Side-chain replacements in a minibinder against Alkaline shock protein 23

The target was Alkaline shock protein 23 from Anaerococcus, or possibly one domain of it: MDRIENKEIQAEYANEVSEYTINDNVIAKIAKKVLTKTDGILELKKNVFSSIADNFTDGENTSGISIDVDDAKNAVVHTKIILEYGKKAQEVFASLDRNIKKEVYSLTGINVQAVKAEIVDVLTKEEYEEKNSKDKEDK

The starting binder was a 68-residue minibinder: SEVRAKPVVEELREDRDKNGRLYPSLIFSFREIPEDADVTDEELAEARRLFDREWARFQELAAIRRAQ

Computed backbone of the complex, before any changes:
């Protein structure tokens, strides 16, 4: 009797059950790295903008990023950002959209269907650094 | 230099921060348009004009909230 067929059936079940789950935090960390490299984006840092950032994520390094992953390995990336004054939001975000989709797919195999940006403020670099300095002073 | 991207405003809303203060949020997405896409320059210009309208509204709300 064919024990080989039973092993092939079990291997097939193992392959069907042998899925891996990408933690939303991994996708968020990839997105965060892309945000850090994107010209025109001022990061929504938890320690500087804690009153806004804490409402949106549970990770220190992924503040302002939320991931929604469906059952077909498709993701929607929601990100809160501060736009640098004088930058064109449309140009900044086109770059962000392309690079998040590329990096997440390259590293995880997950398709980012959409990157949805939420701009919560527009600051000059001077204003942003002033908020950084004030927050450190107030601790 | 401009990139051919079609902006889509998803929502302009106000949220509360941890201290209960209102702040405006503009939620949008972009889709880069391939060179061979069936999207005209007029369609892109209209999408940009609609985005600019919502952008101006966002900036107005932000100024109001900073004065409070």
């Amino acid at each position: 009797m064919d024990r080989i067929e039973n092993k092939e059936i079990q291997a097939e079940y193992a392959n069907e059950v042998s899925e891996y789950t990408i933690n939303d935090n991994v996708i968020a960390k990839i997105a965060k790295k892309v945000l850090t490299k994107t010209d025109g984006i001022l990061e929504l840092k938890k320690n500087v903008f804690s009153s806004i950032a804490d409402n949106f994520t549970d990770g220190e390094n992924t503040s302002g990023i939320s991931i929604d992953v469906d059952d077909a390995k498709n993701a929607v990336v929601h990100t809160k950002i501060i736009l640098e004054y004088g930058k064109k939001a449309q140009e900044v975000f086109a770059s962000l959209d392309r690079n998040i989709k590329k990096e997440v797919y390259s590293l995880t195999g997950i398709n980012v269907q959409a990157v949805k940006a939420e701009i919560v403020d527009v600051l000059t670099k001077e204003e942003y650094e002033e908020k950084n300095s004030k927050d450190k002073e107030d601790k | 230099s401009e990139v051919r991207a079609k902006p889509v405003v998803e929502e302009l809303r106000e949220d509360r921060d941890k201290n209960g203060r209102l702040y405006p949020s503009l939620i949008f997405s972009f889709r880069e348009i391939p060179e061979d896409a069936d999207v005209t320059d007029e369609e892109l210009a209209e999408a940009r004009r609609l985005f600019d309208r919502e952008w101006a509204r966002f900036q107005e709300l932000a100024a109001i909230r900073r004065a409070q």

The site on the target combined a strand region, running from A114 to L123, with a helical face that included A89, Q90, F93 and A94. Hydrophobic residues such as L83, I119 and V122 lay among charged ones such as K116, E118 and D121, and a loop contributed D54 and N55. All structures and binding outcomes described here were computed rather than measured.

Each variant was made from the best design at that point, called the current lead, and compared with it. The first lead was the starting binder, which could not be placed on the target with confidence.

E2A, in a binder loop, left the ranking about the same. Neither the glutamate nor the alanine version had a reliable pose, so there were no contacts from which to judge the removal of this charge. The starting binder remained the lead.

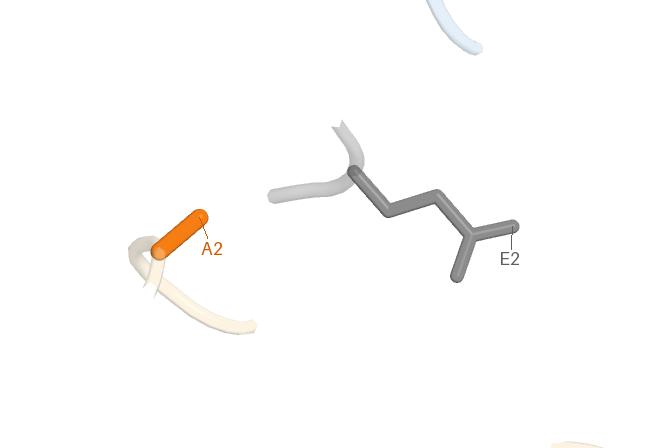
E2A, with the old binder laid onto the new pose and no target residue near enough to draw; close-ups show the old side chain in gray, the new in orange and target residues in blue. Only one of the repeated predictions is pictured each time, with dashes for its possible hydrogen bonds; the description keeps to bonds found in a majority of the models.

S25H, in the binder's second strand, ranked lower. Histidine is much bulkier than serine and may have been harder to accommodate, but with both poses uncertain, that was only a guess. Serine stayed.

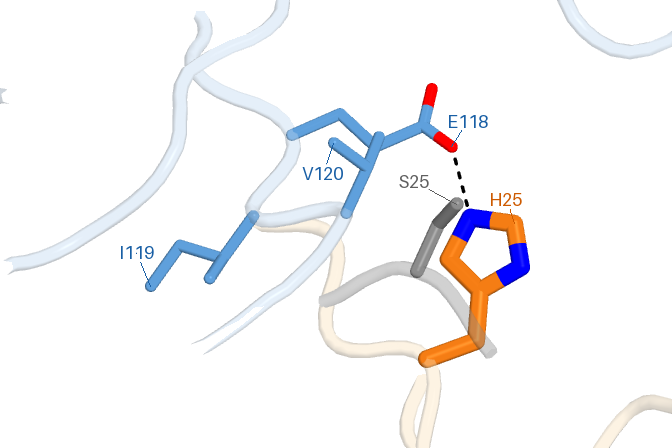
S25H with target residues E118, I119 and V120.

A5L, in the first strand, was predicted to stabilize the complex. The binder now took up a well-defined position, with L5 resting against A94 on the target's helix. An alanine on a helix leaves room above it, and the longer leucine plausibly filled that space. This variant became the current lead.

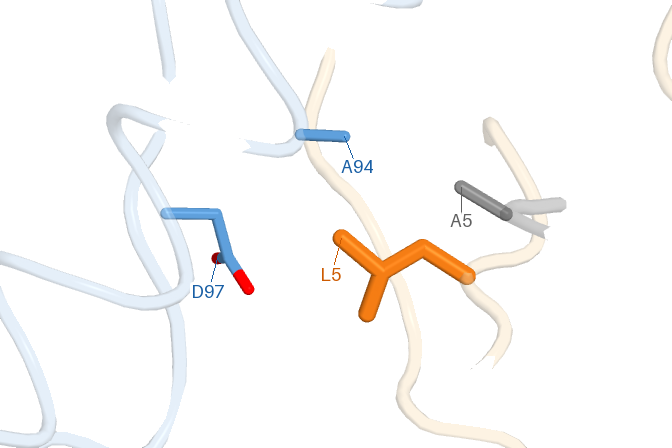
A5L with target residues A94 and D97.

R31E, in the second strand, came out ahead in the prediction. Neither residue made a lasting contact with the target, but elsewhere binder E10 gained a salt bridge to target K116. The benefit therefore seemed indirect, perhaps because a more negative binder surface suited that lysine. The replacement was carried forward.

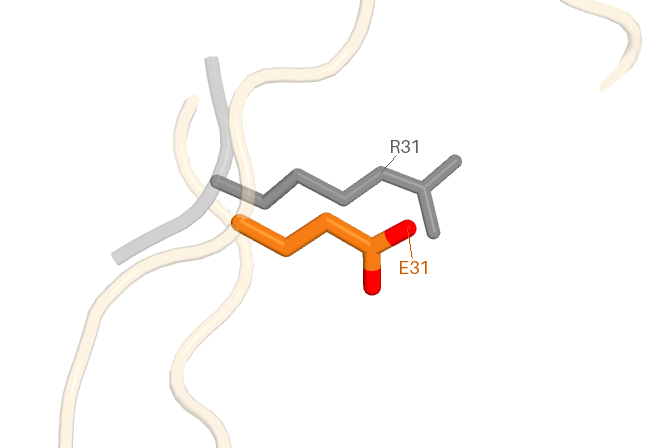
R31E, with no target residue close enough to show.

F58M, in the binder's helix, ranked far lower. F58 had lain across target I119, V120, D121 and V122, and with methionine the binder no longer had a dependable pose. Methionine is hydrophobic too, so the loss suggested that this patch needed the broad, rigid face of a ring. The lead kept F58.

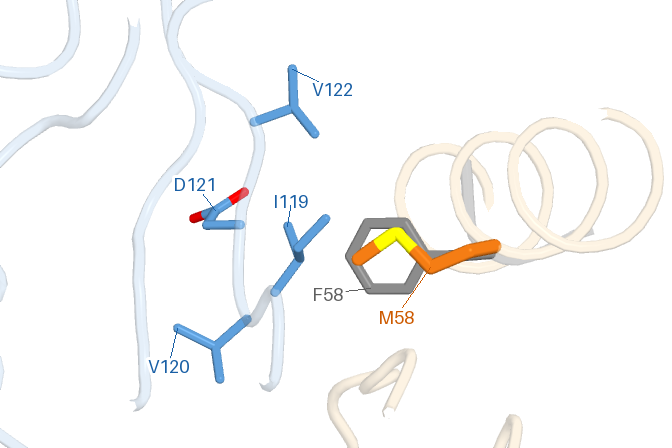
F58M with target residues I119 through V122.

E32D+R48K made little difference to the prediction. In the second strand, D32 kept the glutamate's salt bridge to target K101, along with its unfavorable proximity to target D97. In the helix, K48 preserved a backbone hydrogen bond to target Q90 but lost the arginine's packing there. Both replacements conserved charge and most contacts, which probably explained the tie. Neither was adopted.

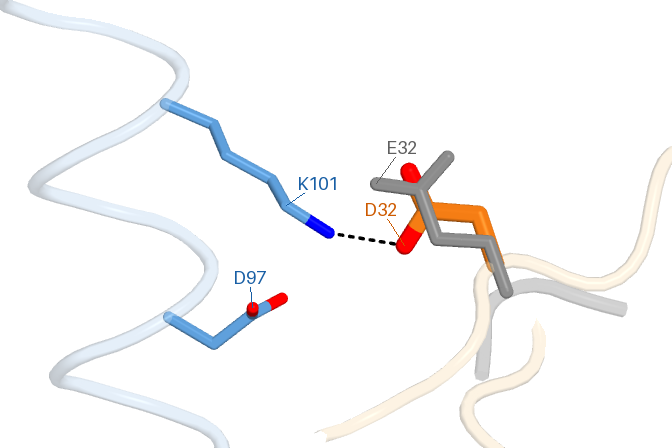
E32D with target residues D97 and K101.

F58Y ranked about level with the current lead. Tyrosine still packed against target I119 and V122, and a hydrogen bond to the backbone of D121 took the place of packing on V120 and D121. Binder W55 lost its contact with V122. Set beside methionine, this supported the need for a ring, while the hydroxyl brought no net gain. The lead was unchanged.

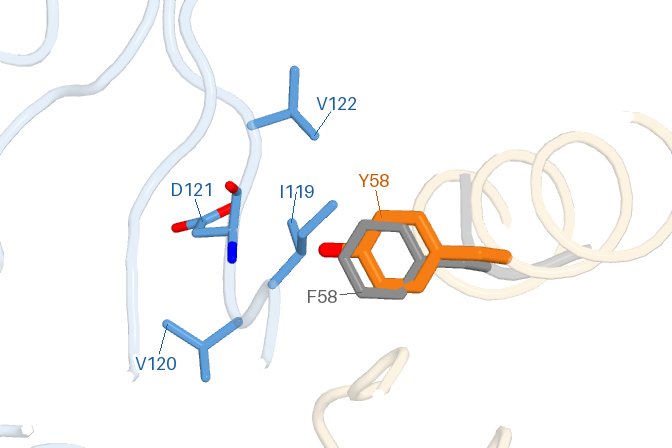
F58Y with target residues I119 through V122.

F58A was predicted to destabilize the complex severely. Cutting the side chain back to a methyl group removed the ring that had covered target I119 through V122, and the binder's placement became uncertain. Of the residues tried here so far, only the aromatic ones had supported a defined pose. F58 was retained.

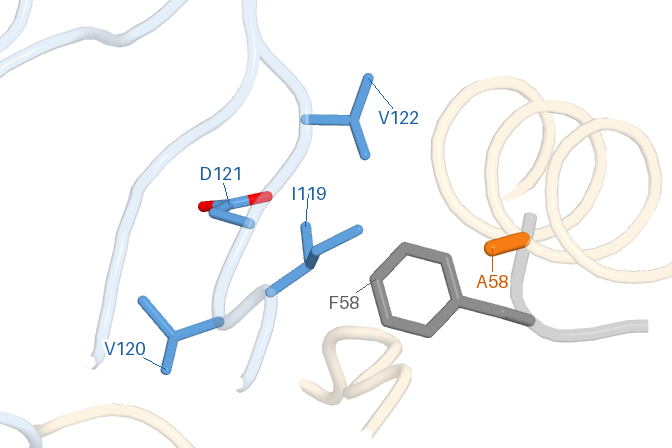
F58A with target residues I119 through V122.

K18R+Y23K, both in a binder loop, ranked higher. K18 had packed against target S51 and shared a backbone hydrogen bond with it, while Y23 had touched I52 and V120. Both new residues engaged target D54 instead, R18 through a salt bridge and K23 through packing and a hydrogen bond to its backbone. Binder D17 also left S51 and came near the like-charged D54.

Elsewhere, binder D15 was no longer close to the acidic target E118, S25 gained packing on target V120, and R48 lost packing on target Q90. A more positive loop plausibly suited this acidic neighborhood, although this comparison could not separate the two replacements. Both entered the lead.

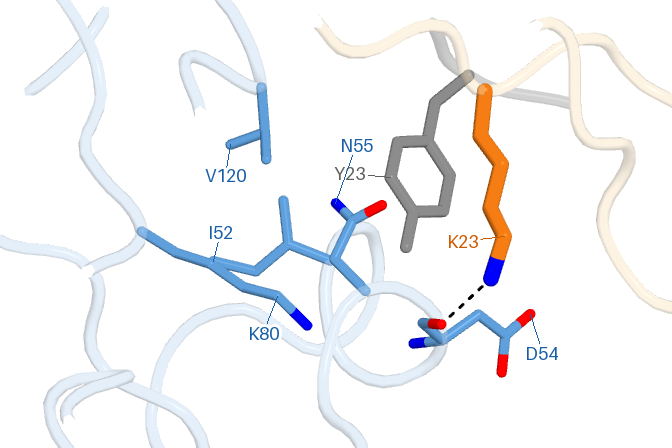
Y23K with target residues I52, D54, N55, K80 and V120.

With S29E+W55F, the binder came out ahead again. In the second strand, E29 lay against target K116 as serine had. In the helix, F55 met the same target residues as tryptophan: L83, A89, I119 and V122. The gains appeared at other helix positions, with R48 packing on target Q90 and F58 on V120 and D121. A smaller ring may have let the helix settle more closely, but the pair was tested together, and both were carried forward.

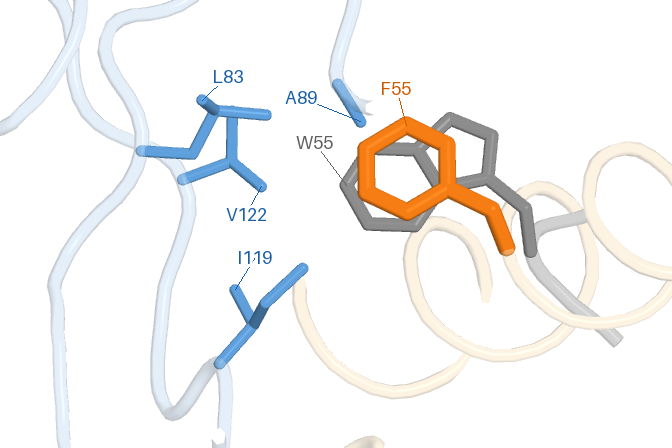
W55F with target residues L83, A89, I119 and V122.

E29P+R48D fell far behind in the prediction. P29 still touched target K116, but D48 only grazed Q90, where arginine had supplied packing and a backbone hydrogen bond. Binder F55 lost target A89, although L5 gained contact with D97. Proline lacks a backbone NH and tends to distort strands, so either strand strain or a loosened helix could have been responsible. The pair was dropped.

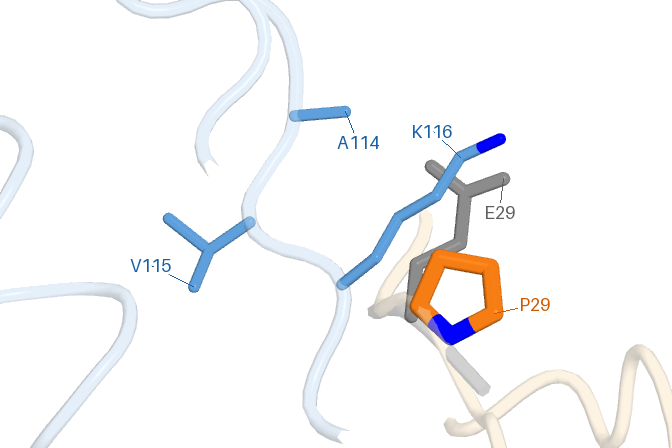
E29P with target residues A114, V115 and K116.

I27M+R66F was predicted to destabilize the complex. M27 preserved the second strand's packing on target E118. In the helix, however, R66 had formed a salt bridge with target D121 and a hydrogen bond to the backbone of V122, whereas F66 merely brushed D121 and K131. The salt bridges from binder E10 to target K116 and from binder R13 to target E118 also disappeared. Lost polar contacts were a likely cause, though neither replacement was isolated. The lead stood.

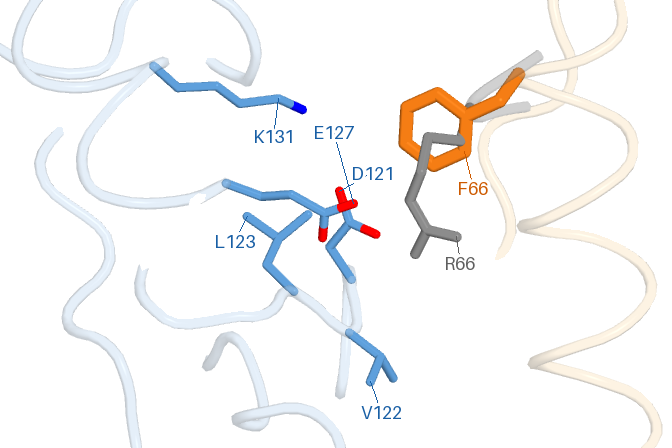
R66F with target residues D121, V122, L123, E127 and K131.

E29S, which restored the original serine, produced no appreciable change in rank. Both side chains packed against target K116, so a negative charge seemed unnecessary here. Because this variant kept F55 and held its place, the earlier gain from S29E+W55F was best attributed to W55F. The current lead retained E29.

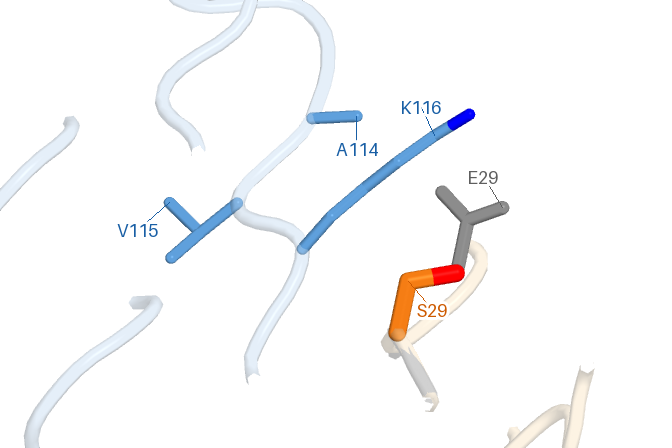
E29S with target residues A114, V115 and K116.

F58I+R66I, both in the helix, ranked much lower. I58 made only glancing contact with target V122, and I66 exchanged the arginine's bonds to D121 and V122 for packing on Y85 and T124. The pose shifted, bringing binder Q59, A62 and A63 onto target Y85, while K23 and S25 lost their hydrogen bonds to target D54 and E118. The new packing apparently could not make up for losing the ring and the arginine together. Neither replacement was kept.

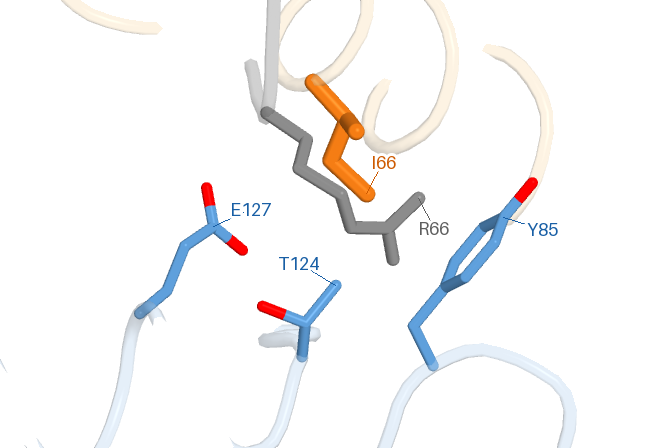
R66I with target residues Y85, T124 and E127, the old binder laid onto the new pose.

E29W+D52Q came out roughly even with the current lead. Tryptophan packed on target K116 just as glutamate and serine had, suggesting that position 29 was indifferent to size. In the helix, Q52 gave up the aspartate's hydrogen bond to target Q90 and scarcely reached that residue. Either the bond mattered little or the two replacements offset each other. The lead stayed as it was.

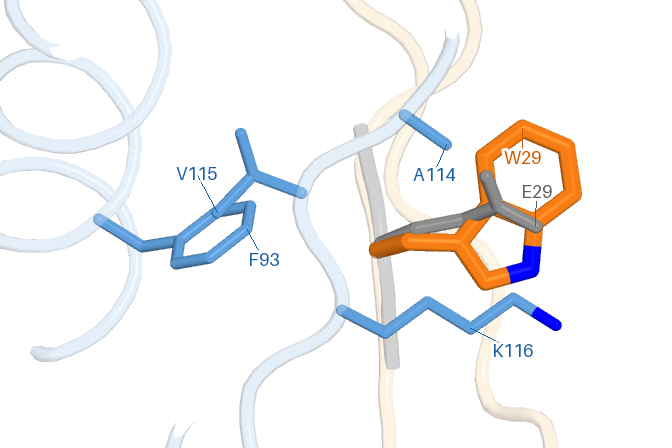
E29W with target residues F93, A114, V115 and K116.

R18K, a return to the original loop lysine, was predicted to be about neutral. In the current lead, R18 only skimmed target D54. K18 had no persistent target contact, and binder D17 was no longer near D54. The tie pointed to Y23K as the likely source of the earlier loop improvement. R18 remained in place.

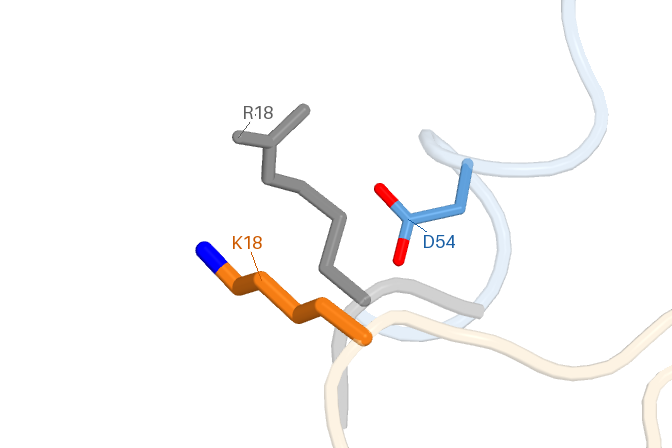
R18K with target residue D54.

L50N, in the helix, ranked much the same. Neither leucine nor asparagine engaged the target consistently, which probably explained why a switch from hydrophobic to polar had so little effect. It was not carried forward.

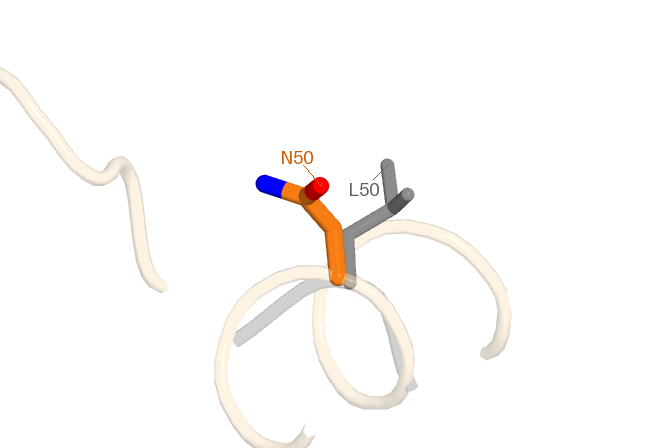
L50N, with no target residue near enough to draw.

For P7S+L26A, the prediction was a strongly destabilized complex. P7, in the first strand, had been in marginal contact with target Q90, and L26, in the second, had paired backbone to backbone with target I119. The variant could not be placed reliably. Alanine can make the same backbone bond, so the contacts alone did not explain the loss; either original side chain may have supported the binder's own fold. Both were retained.

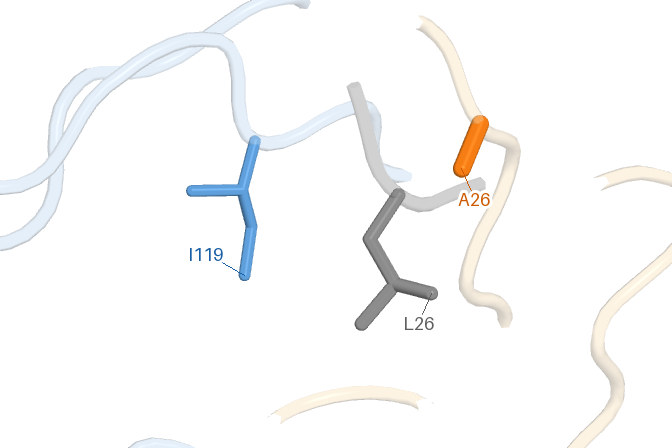
L26A with target residue I119, the variant laid onto the earlier design's pose.

R18E+S25T came out behind in the prediction. In the loop, E18 lost the arginine's faint contact with target D54. In the second strand, T25 still packed on target E118 but lacked serine's hydrogen bond to it and its contact with V120. Binder K23 also lost its hydrogen bond to the D54 backbone. An acidic residue may have pushed the loop away, or branched threonine may have fitted poorly. The variant was set aside.

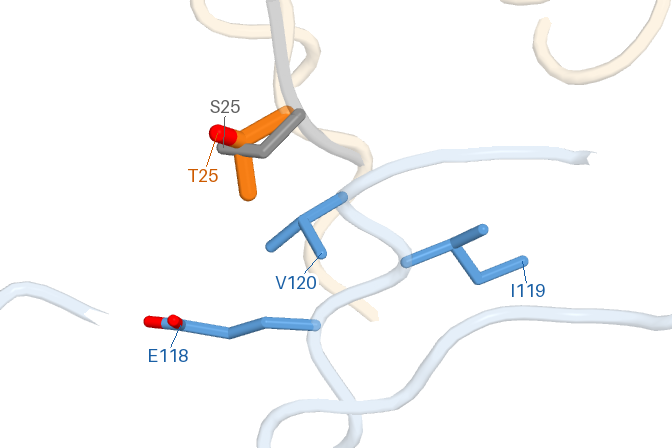
S25T with target residues E118, I119 and V120.

The best design overall carried A5L+K18R+Y23K+S29E+R31E+W55F. It ranked far higher than the starting binder, and its interface was predicted with confidence.

Its sequence was: SEVRLKPVVEELREDRDRNGRLKPSLIFEFEEIPEDADVTDEELAEARRLFDREFARFQELAAIRRAQ

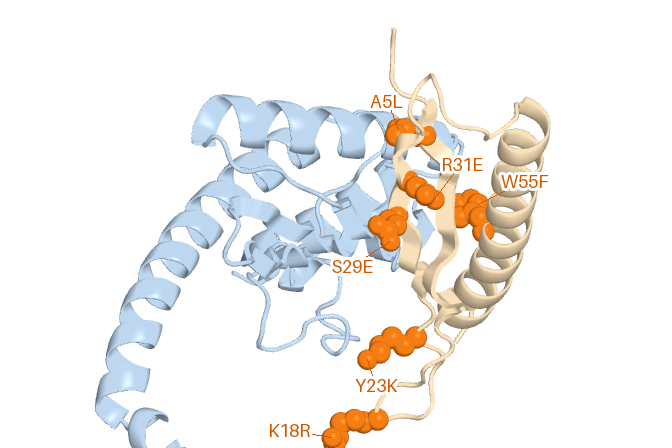
The final complex, with the target in pale blue, the binder in pale orange and side chains that differ from the start as orange spheres.

Taken together, the predictions favored a binder that paired a strand with the target's strand and covered the neighboring hydrophobic surface with rings. Binder L26 and F28 made backbone hydrogen bonds to target I119 and A117, while F28, F30 and F51 packed against the target's helix. Position 58 called for an aromatic residue, phenylalanine or tyrosine, over the stretch beginning at target I119. At position 55, phenylalanine appeared to suit the patch around target L83 better than tryptophan, and at position 5, leucine was preferred to alanine opposite target A94.

Around this core, the favored design matched the target's charges. Binder R65 and R66 met target D121, R13 met E118, and E2, E10 and E32 met R98, K116 and K101, although these pairs were not shown to be individually essential. The predictions also favored lysine at binder position 23 near target D54, a small serine at 25 beside target E118, and glutamate over arginine at 31. Binder position 50 tolerated asparagine, and 29 accepted serine or glutamate, and apparently tryptophan.

The clearest things to avoid were a nonaromatic residue at 58 and histidine at 25. On the less direct evidence of paired replacements, the predictions also disfavored a hydrophobic residue in place of R66, proline at 29 with aspartate at 48, glutamate at 18 with threonine at 25, and the joint loss of P7 and L26.